User: My target is a SWIM-type domain-containing protein from Thermus: MPLKERLFQTLSKLEKAKALLGKVHPVAGMDGIFVVESEAQPGKRYLVDLEAETCTCPAYAQGKTRPCKHQVAVVLSLWLREKRERAQARTEARAAERPVA
The starting nanobody is: QVQLVESGGGLVQAGGSLRLSCAASGNIRYVDQTGWYRQTPGSQRELVATIDDTNYDYAGNTNYVDSVKGRFTISGDNAKNTVYLQMSSLKPEDTAVYYCNLLVNLGDYTTYALYWGQGTQVTVSS

Structure prediction before any mutation:
Amino acid sequence: MPLKERLFQTLSKLEKAKALLGKVHPVAGMDGIFVVESEAQPGKRYLVDLEAETCTCPAYAQGKTRPCKHQVAVVLSLWLREKRERAQARTEARAAERPVA
Amino acid sequence: QVQLVESGGGLVQAGGSLRLSCAASGNIRYVDQTGWYRQTPGSQRELVATIDDTNYDYAGNTNYVDSVKGRFTISGDNAKNTVYLQMSSLKPEDTAVYYCNLLVNLGDYTTYALYWGQGTQVTVSS
Repeated sequence: MPLKERLFQTLSKLEKAKALLGKVHPVAGMDGIFVVESEAQPGKRYLVDLEAETCTCPAYAQGKTRPCKHQVAVVLSLWLREKRERAQARTEARAAERPVA
Repeated sequence: QVQLVESGGGLVQAGGSLRLSCAASGNIRYVDQTGWYRQTPGSQRELVATIDDTNYDYAGNTNYVDSVKGRFTISGDNAKNTVYLQMSSLKPEDTAVYYCNLLVNLGDYTTYALYWGQGTQVTVSS
């Protein structure tokens, strides 16, 4: 598959994952396991295990899409959180730098 | 505190059937999903089947991996707080330790807890 097509598929999956960012939830006491709300079936929820690299959604279970958009959404939500935390630490460090003179 | 106990595993000939049970006890509220998983030595635990929700009467709330579709059926009995995995047409490749889990909502729809059973061995002889 040509490079452009491979990258478009990746970008499309990332776009679908962005729509799920508010729908990613932690599991208490388990750092690598998350719940993701289904967009297609309201009320349905899928379990994503980052260490096992699995998702309980039909697309993943049937081998149709791996990684599935739910796995990407979990990773994206963690990546964005880390970016915000680093940016906030830089802002706090700048605020703490006060000229003495 | 929630405890899960699997039972019903054992040795069975290829083509045979078994029914696994997953009995839940303790402070069980807001069940979101129950699932069956299996694991062979040296491999990651893999999904087998899930059944969504607090209403086990809804057949449309099930999901299966392709390798077990048409052979395995997940079901539940709310009165007994028990979920079942009916396995038929068993194959040697179904040999594994089978685990159930229970996903519960902690009341705010944004935080969940997950509980696992201890596992039950299923061995399918050729």
How does it sit on the target?

Advisor: CDR3 residues Leu103, Tyr112 and Leu114 cover a hydrophobic patch formed by target Met30, Ile33, Val35 and Leu47. Binder Asp32 and Asp52 form salt bridges with target Arg45 and Lys44, respectively, while the framework lies against target Ala52, Thr56, Pro58, Ala61 and Gln62. Numbering is sequential along each chain. All structures and binding outcomes here are computed, not measured.

User: Were the binder to carry Leu103Ile+Leu114Glu, how would it fare?

Advisor: Likely far worse than the starting design. Leu103 originally touches target Val35 and Leu47, and Leu114 touches target Met30, Ile33 and Leu47. The variant has no reliable placement. Burying a charge on this patch is a plausible cause, though neither mutation is isolated.

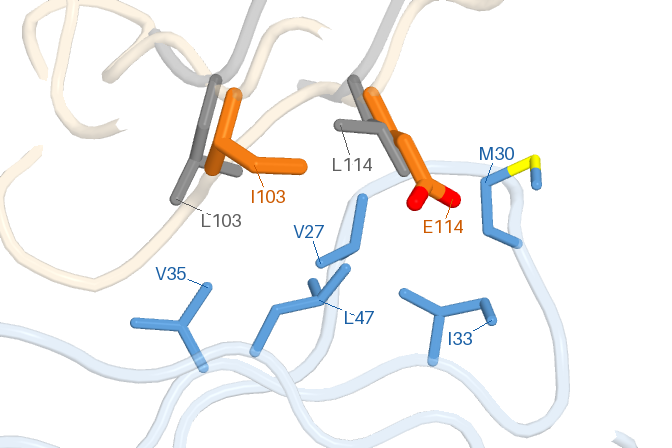
Leu103Ile+Leu114Glu near target Met30, Ile33, Val35 and Leu47, with old side chains gray, new ones orange and target residues blue. Throughout, dashed lines are the polar contacts of just the one model drawn; some don't hold up in repeat predictions, and the text doesn't count them.

User: True or false: Tyr112Thr changes binding very little.

Advisor: False; predicted binding deteriorates sharply. The tyrosine rests against target His25, Val35 and Arg45. Threonine is probably too short to span them, and no dependable complex emerges.

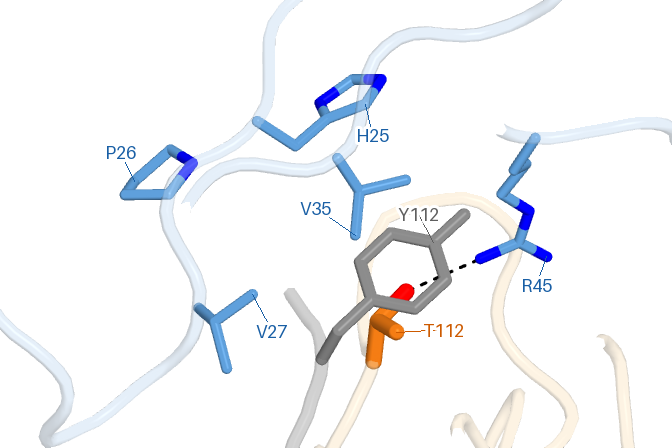
Tyr112Thr beside target His25, Val35 and Arg45.

User: Is Leu103Pro+Ala113Phe expected to bind less well?

Advisor: Yes, much weaker binding is predicted, with no clear docking position. Proline may distort the backbone where Leu103 meets the hydrophobic patch, while phenylalanine adds bulk where Ala113 only grazes target Val27.

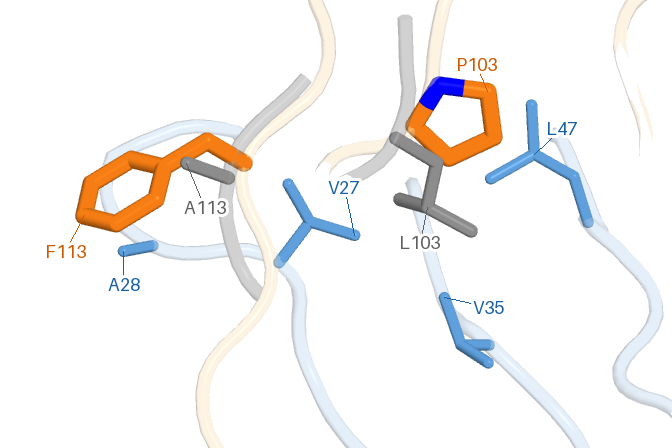
Leu103Pro+Ala113Phe with target Val27, Ala28, Val35 and Leu47.

User: How would Asp32Tyr+Leu103His fare?

Advisor: Likely far worse than the starting design. Tyrosine cannot keep the salt bridge to target Arg45, and histidine brings polarity toward target Val35 and Leu47. The variant's placement is uncertain, and either mutation could be responsible.

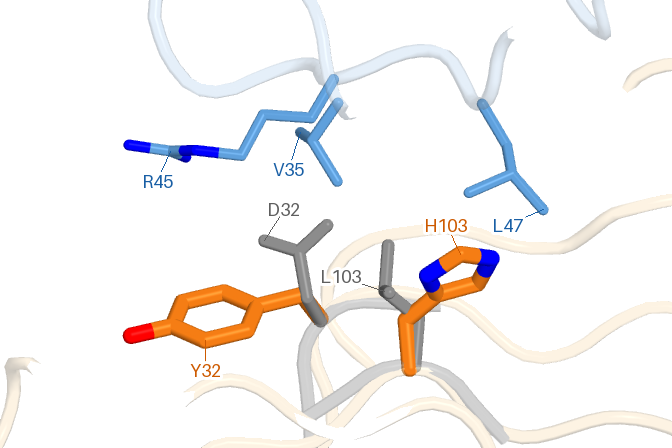
Asp32Tyr+Leu103His laid onto the earlier design's pose, near target Val35, Arg45 and Leu47.

User: True or false: Ile28Leu+Tyr112Phe makes little difference.

Advisor: False; predicted binding improves, making this the best design so far. Phe112 keeps the contacts with target His25, Val35 and Arg45 and the backbone hydrogen bond to Ala28, but loses hydrogen bonds to target Pro26 and Arg45. This suggests the ring matters more than the hydroxyl. Binder position 28, in CDR1, makes no consistent contact before or after, yet may contribute indirectly.

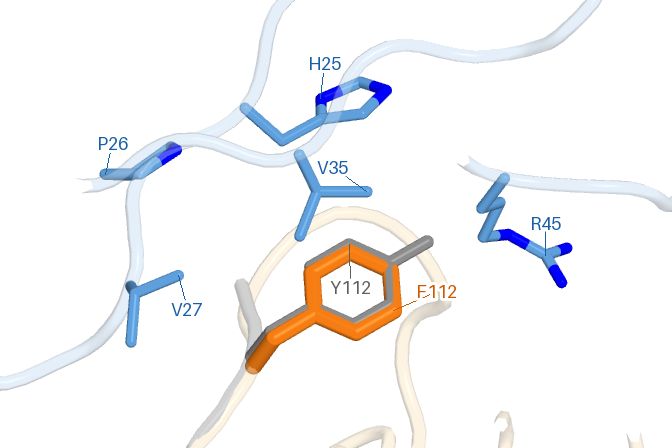
Tyr112Phe among target His25, Pro26, Val35 and Arg45.

User: Would one expect adding Asp32Leu to weaken binding?

Advisor: No; better binding is expected, and it is carried forward. Leucine gives up the salt bridge and only brushes target Arg45. Meanwhile, binder Gln33 gains packing and a hydrogen bond with target Thr56, and the backbone of binder Tyr109 bonds to Arg45. Binder Asp52 and Leu103 lose packing against target Lys44 and Leu47, respectively. The benefit may come from the surrounding loops resettling.

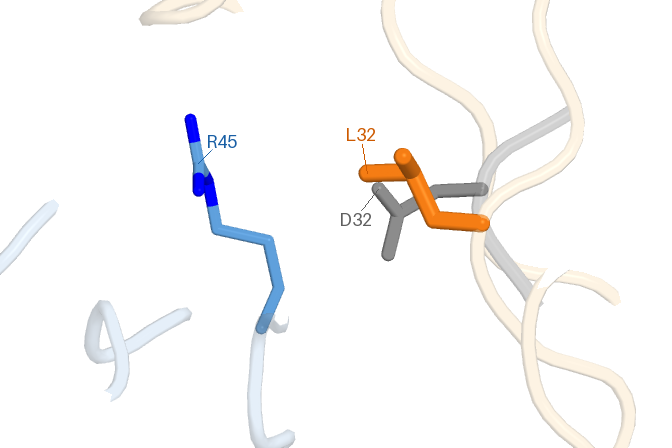
Asp32Leu next to target Arg45.

User: How would Leu32Pro compare with the best design so far?

Advisor: Likely far worse. The light touch on target Arg45 disappears, which seems too little to explain the drop. Proline may also bend CDR1 unfavorably beside binder Gln33.

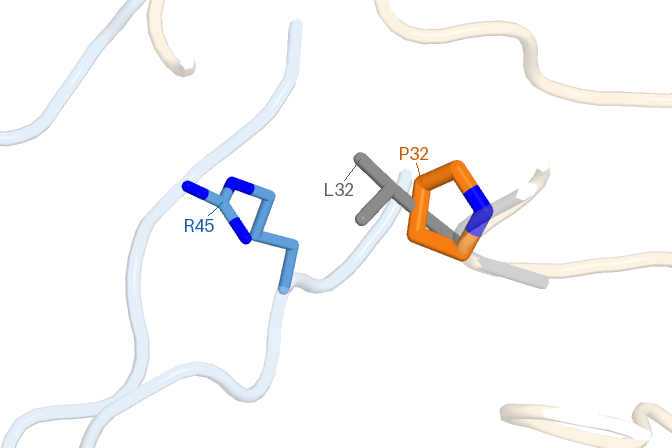
Leu32Pro with target Arg45.

User: True or false: Thr50Ser+Phe112Trp leaves binding much the same.

Advisor: False; modelled binding falls steeply, without a trustworthy arrangement. Serine removes a methyl group where CDR2 meets target Thr56, and tryptophan may be too large for the site at target His25, Val35 and Arg45.

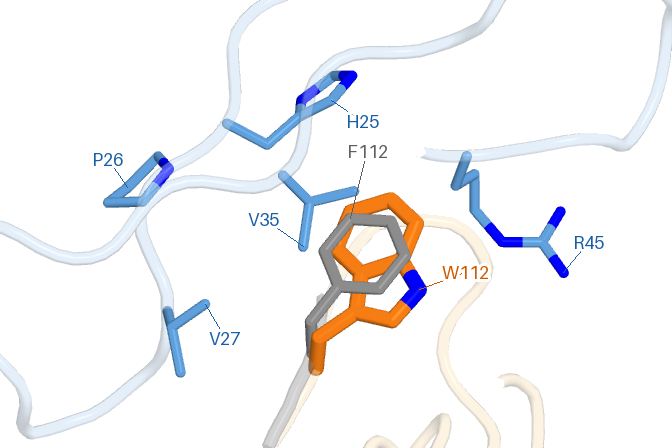
Phe112Trp near target His25, Val35 and Arg45.

User: Would Asp52Arg+Thr110Tyr be expected to bind less well?

Advisor: Yes, far weaker binding is predicted. Arginine puts a positive charge where Asp52 pairs with target Lys44, and tyrosine enlarges the side chain against target His25. Repulsion or crowding could explain it, but the new contacts are unresolved.

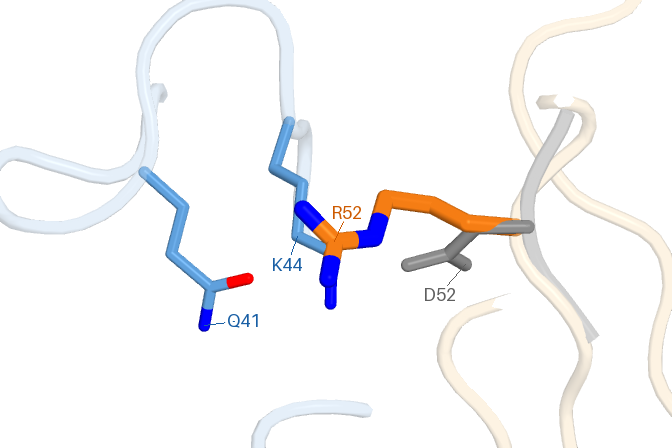
Asp52Arg laid onto the earlier design's pose, beside target Gln41 and Lys44.

User: Were the binder to carry Leu103Ile+Tyr109Asn, how would it do?

Advisor: Likely far worse than the best design so far, with no convincing fit. Isoleucine branches closer to the backbone than leucine and may sit poorly against target Val35. Tyr109 bonds to target Arg45 through the backbone, so the effect of replacing its side chain is unclear.

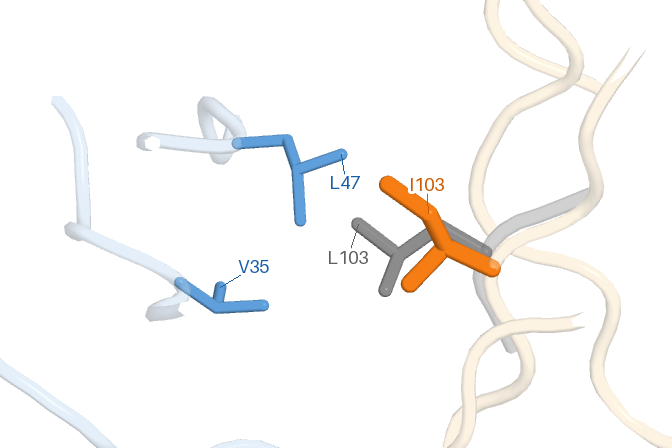
Leu103Ile by target Val35 and Leu47.

User: True or false: Gln33Trp hardly affects binding.

Advisor: False; predicted binding deteriorates greatly. Tryptophan lies against target Leu47 and Thr56 but forfeits glutamine's hydrogen bonds to Thr56 and the Arg45 backbone. In the framework, Gln44 gains a hydrogen bond to target Glu51, while Asp66 loses one to target Ala61. Extra bulk apparently cannot replace glutamine's polar contacts.

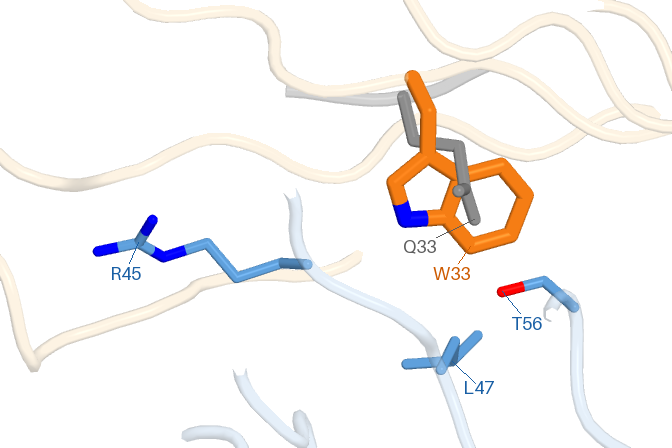
Gln33Trp with target Arg45, Leu47 and Thr56.

User: Would one expect Asn105Gln+Tyr109Pro to bind less well?

Advisor: No; one would expect better binding, and both mutations are kept. Gln105 just reaches target Arg45, whereas asparagine has no lasting target contact, and Pro109 retains the backbone hydrogen bond to that arginine. Proline may steady CDR3 in its bound shape, but the credit cannot be divided.

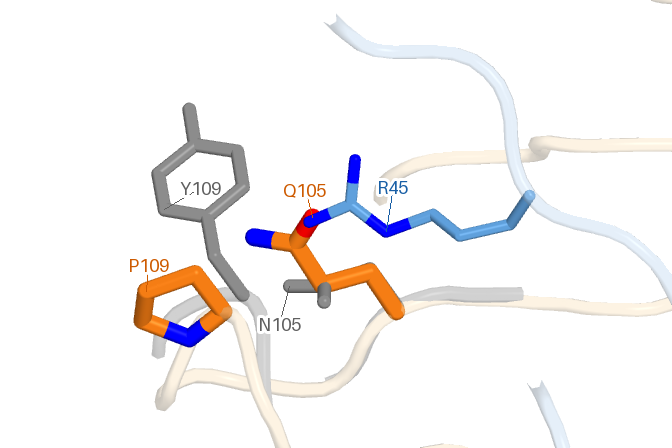
Asn105Gln+Tyr109Pro near target Arg45.

User: How would Asp52Tyr fare?

Advisor: Likely on par with the best design so far, so Asp52 stays. Tyrosine trades the salt bridge for packing against target Lys44 and Tyr46 and a hydrogen bond to the target's Thr56 backbone. These gains appear to offset the loss.

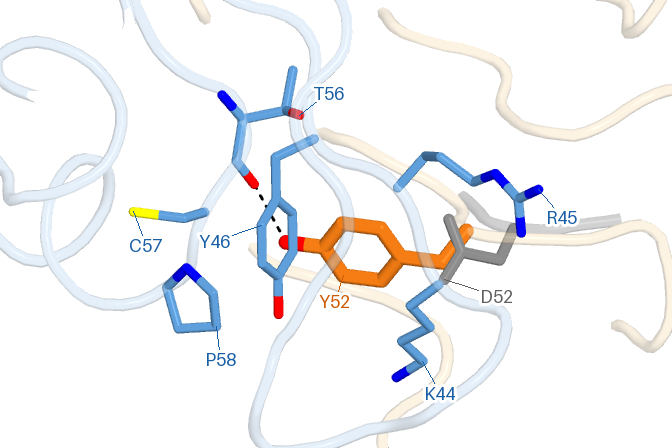
Asp52Tyr among target Lys44, Tyr46 and Thr56.

User: True or false: Thr110Ile changes binding very little.

Advisor: True, according to the predictions, and Thr110 stays. Both side chains lean on target His25, suggesting that the contact does not need threonine's hydroxyl.

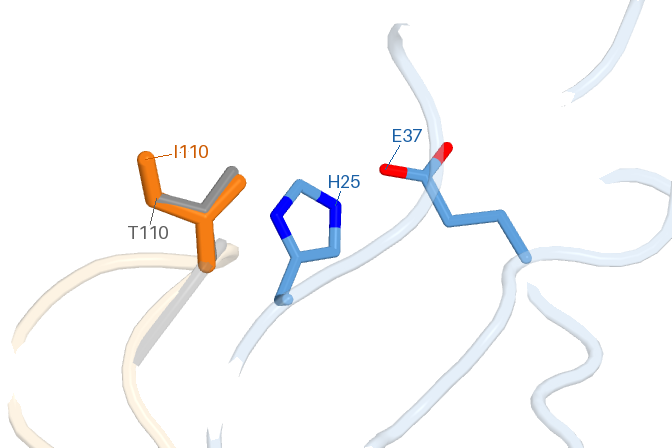
Thr110Ile beside target His25 and Glu37.

User: Is the Leu103Phe+Phe112Trp variant expected to bind less well?

Advisor: Yes, much weaker binding is predicted, and the variant cannot be placed reliably. Leu103 and Phe112 both touch target Val35, so enlarging them may overcrowd that area.

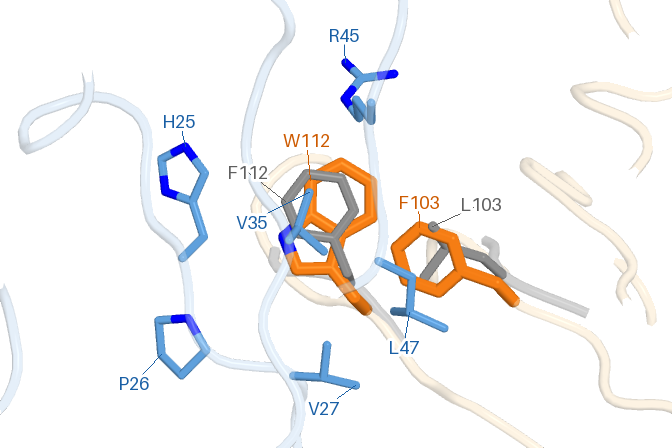
Leu103Phe+Phe112Trp around target His25, Val35, Arg45 and Leu47.

User: How would a Thr50Gln+Leu114Met variant do?

Advisor: Likely far worse than the best design so far, with no settled binding geometry. Thr50 meets target Thr56, and Leu114 covers target Met30, Ile33 and Leu47. Longer, more flexible replacements may fit less snugly, though which matters more is unknown.

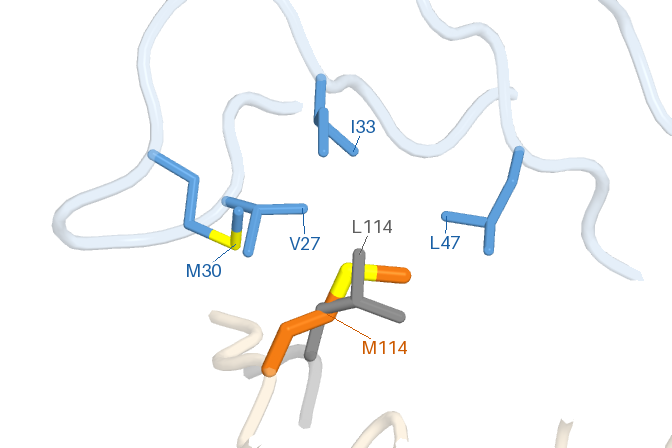
Leu114Met near target Met30, Ile33 and Leu47.

User: Which design comes out best overall?

Advisor: The one carrying Ile28Leu+Asp32Leu+Asn105Gln+Tyr109Pro+Tyr112Phe, predicted to bind far better than the start, with a confidently modelled interface: QVQLVESGGGLVQAGGSLRLSCAASGNLRYVLQTGWYRQTPGSQRELVATIDDTNYDYAGNTNYVDSVKGRFTISGDNAKNTVYLQMSSLKPEDTAVYYCNLLVQLGDPTTFALYWGQGTQVTVSS

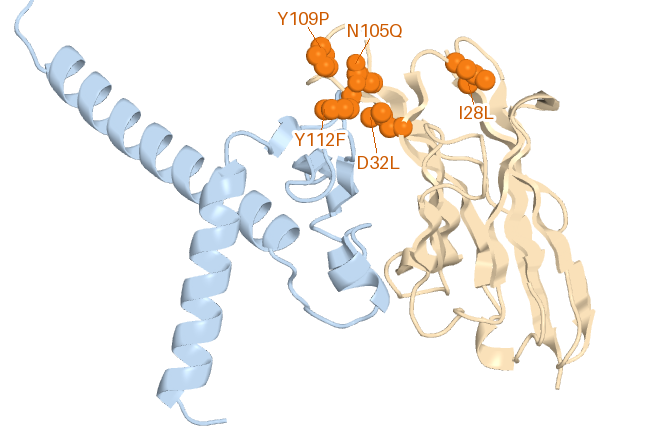
The final complex, with the target pale blue, the binder pale orange and side chains that differ from the start as orange spheres.

User: What does this target want from a binder?

Advisor: The predictions favor a closely fitted, hydrophobic CDR3: Leu103 on target Val35, Leu114 on target Met30, Ile33 and Leu47, and a phenylalanine-sized ring at 112 against target His25, Val35 and Arg45. Around target Thr56, they favor hydrogen bonding from Gln33, with compact Thr50 and framework Asn63 retained alongside. Near target Arg45, they prefer leucine to aspartate at binder position 32, along with the pairing of Gln105 and Pro109. Binder position 52 accepts aspartate or tyrosine, and 110 accepts threonine or isoleucine.

They argue against proline at binder position 32, tryptophan at 33 and threonine at 112. Replacing Thr50, Leu103 or Leu114, enlarging 112 to tryptophan, or facing target Lys44 with arginine also looks risky, although that evidence comes only from paired mutations.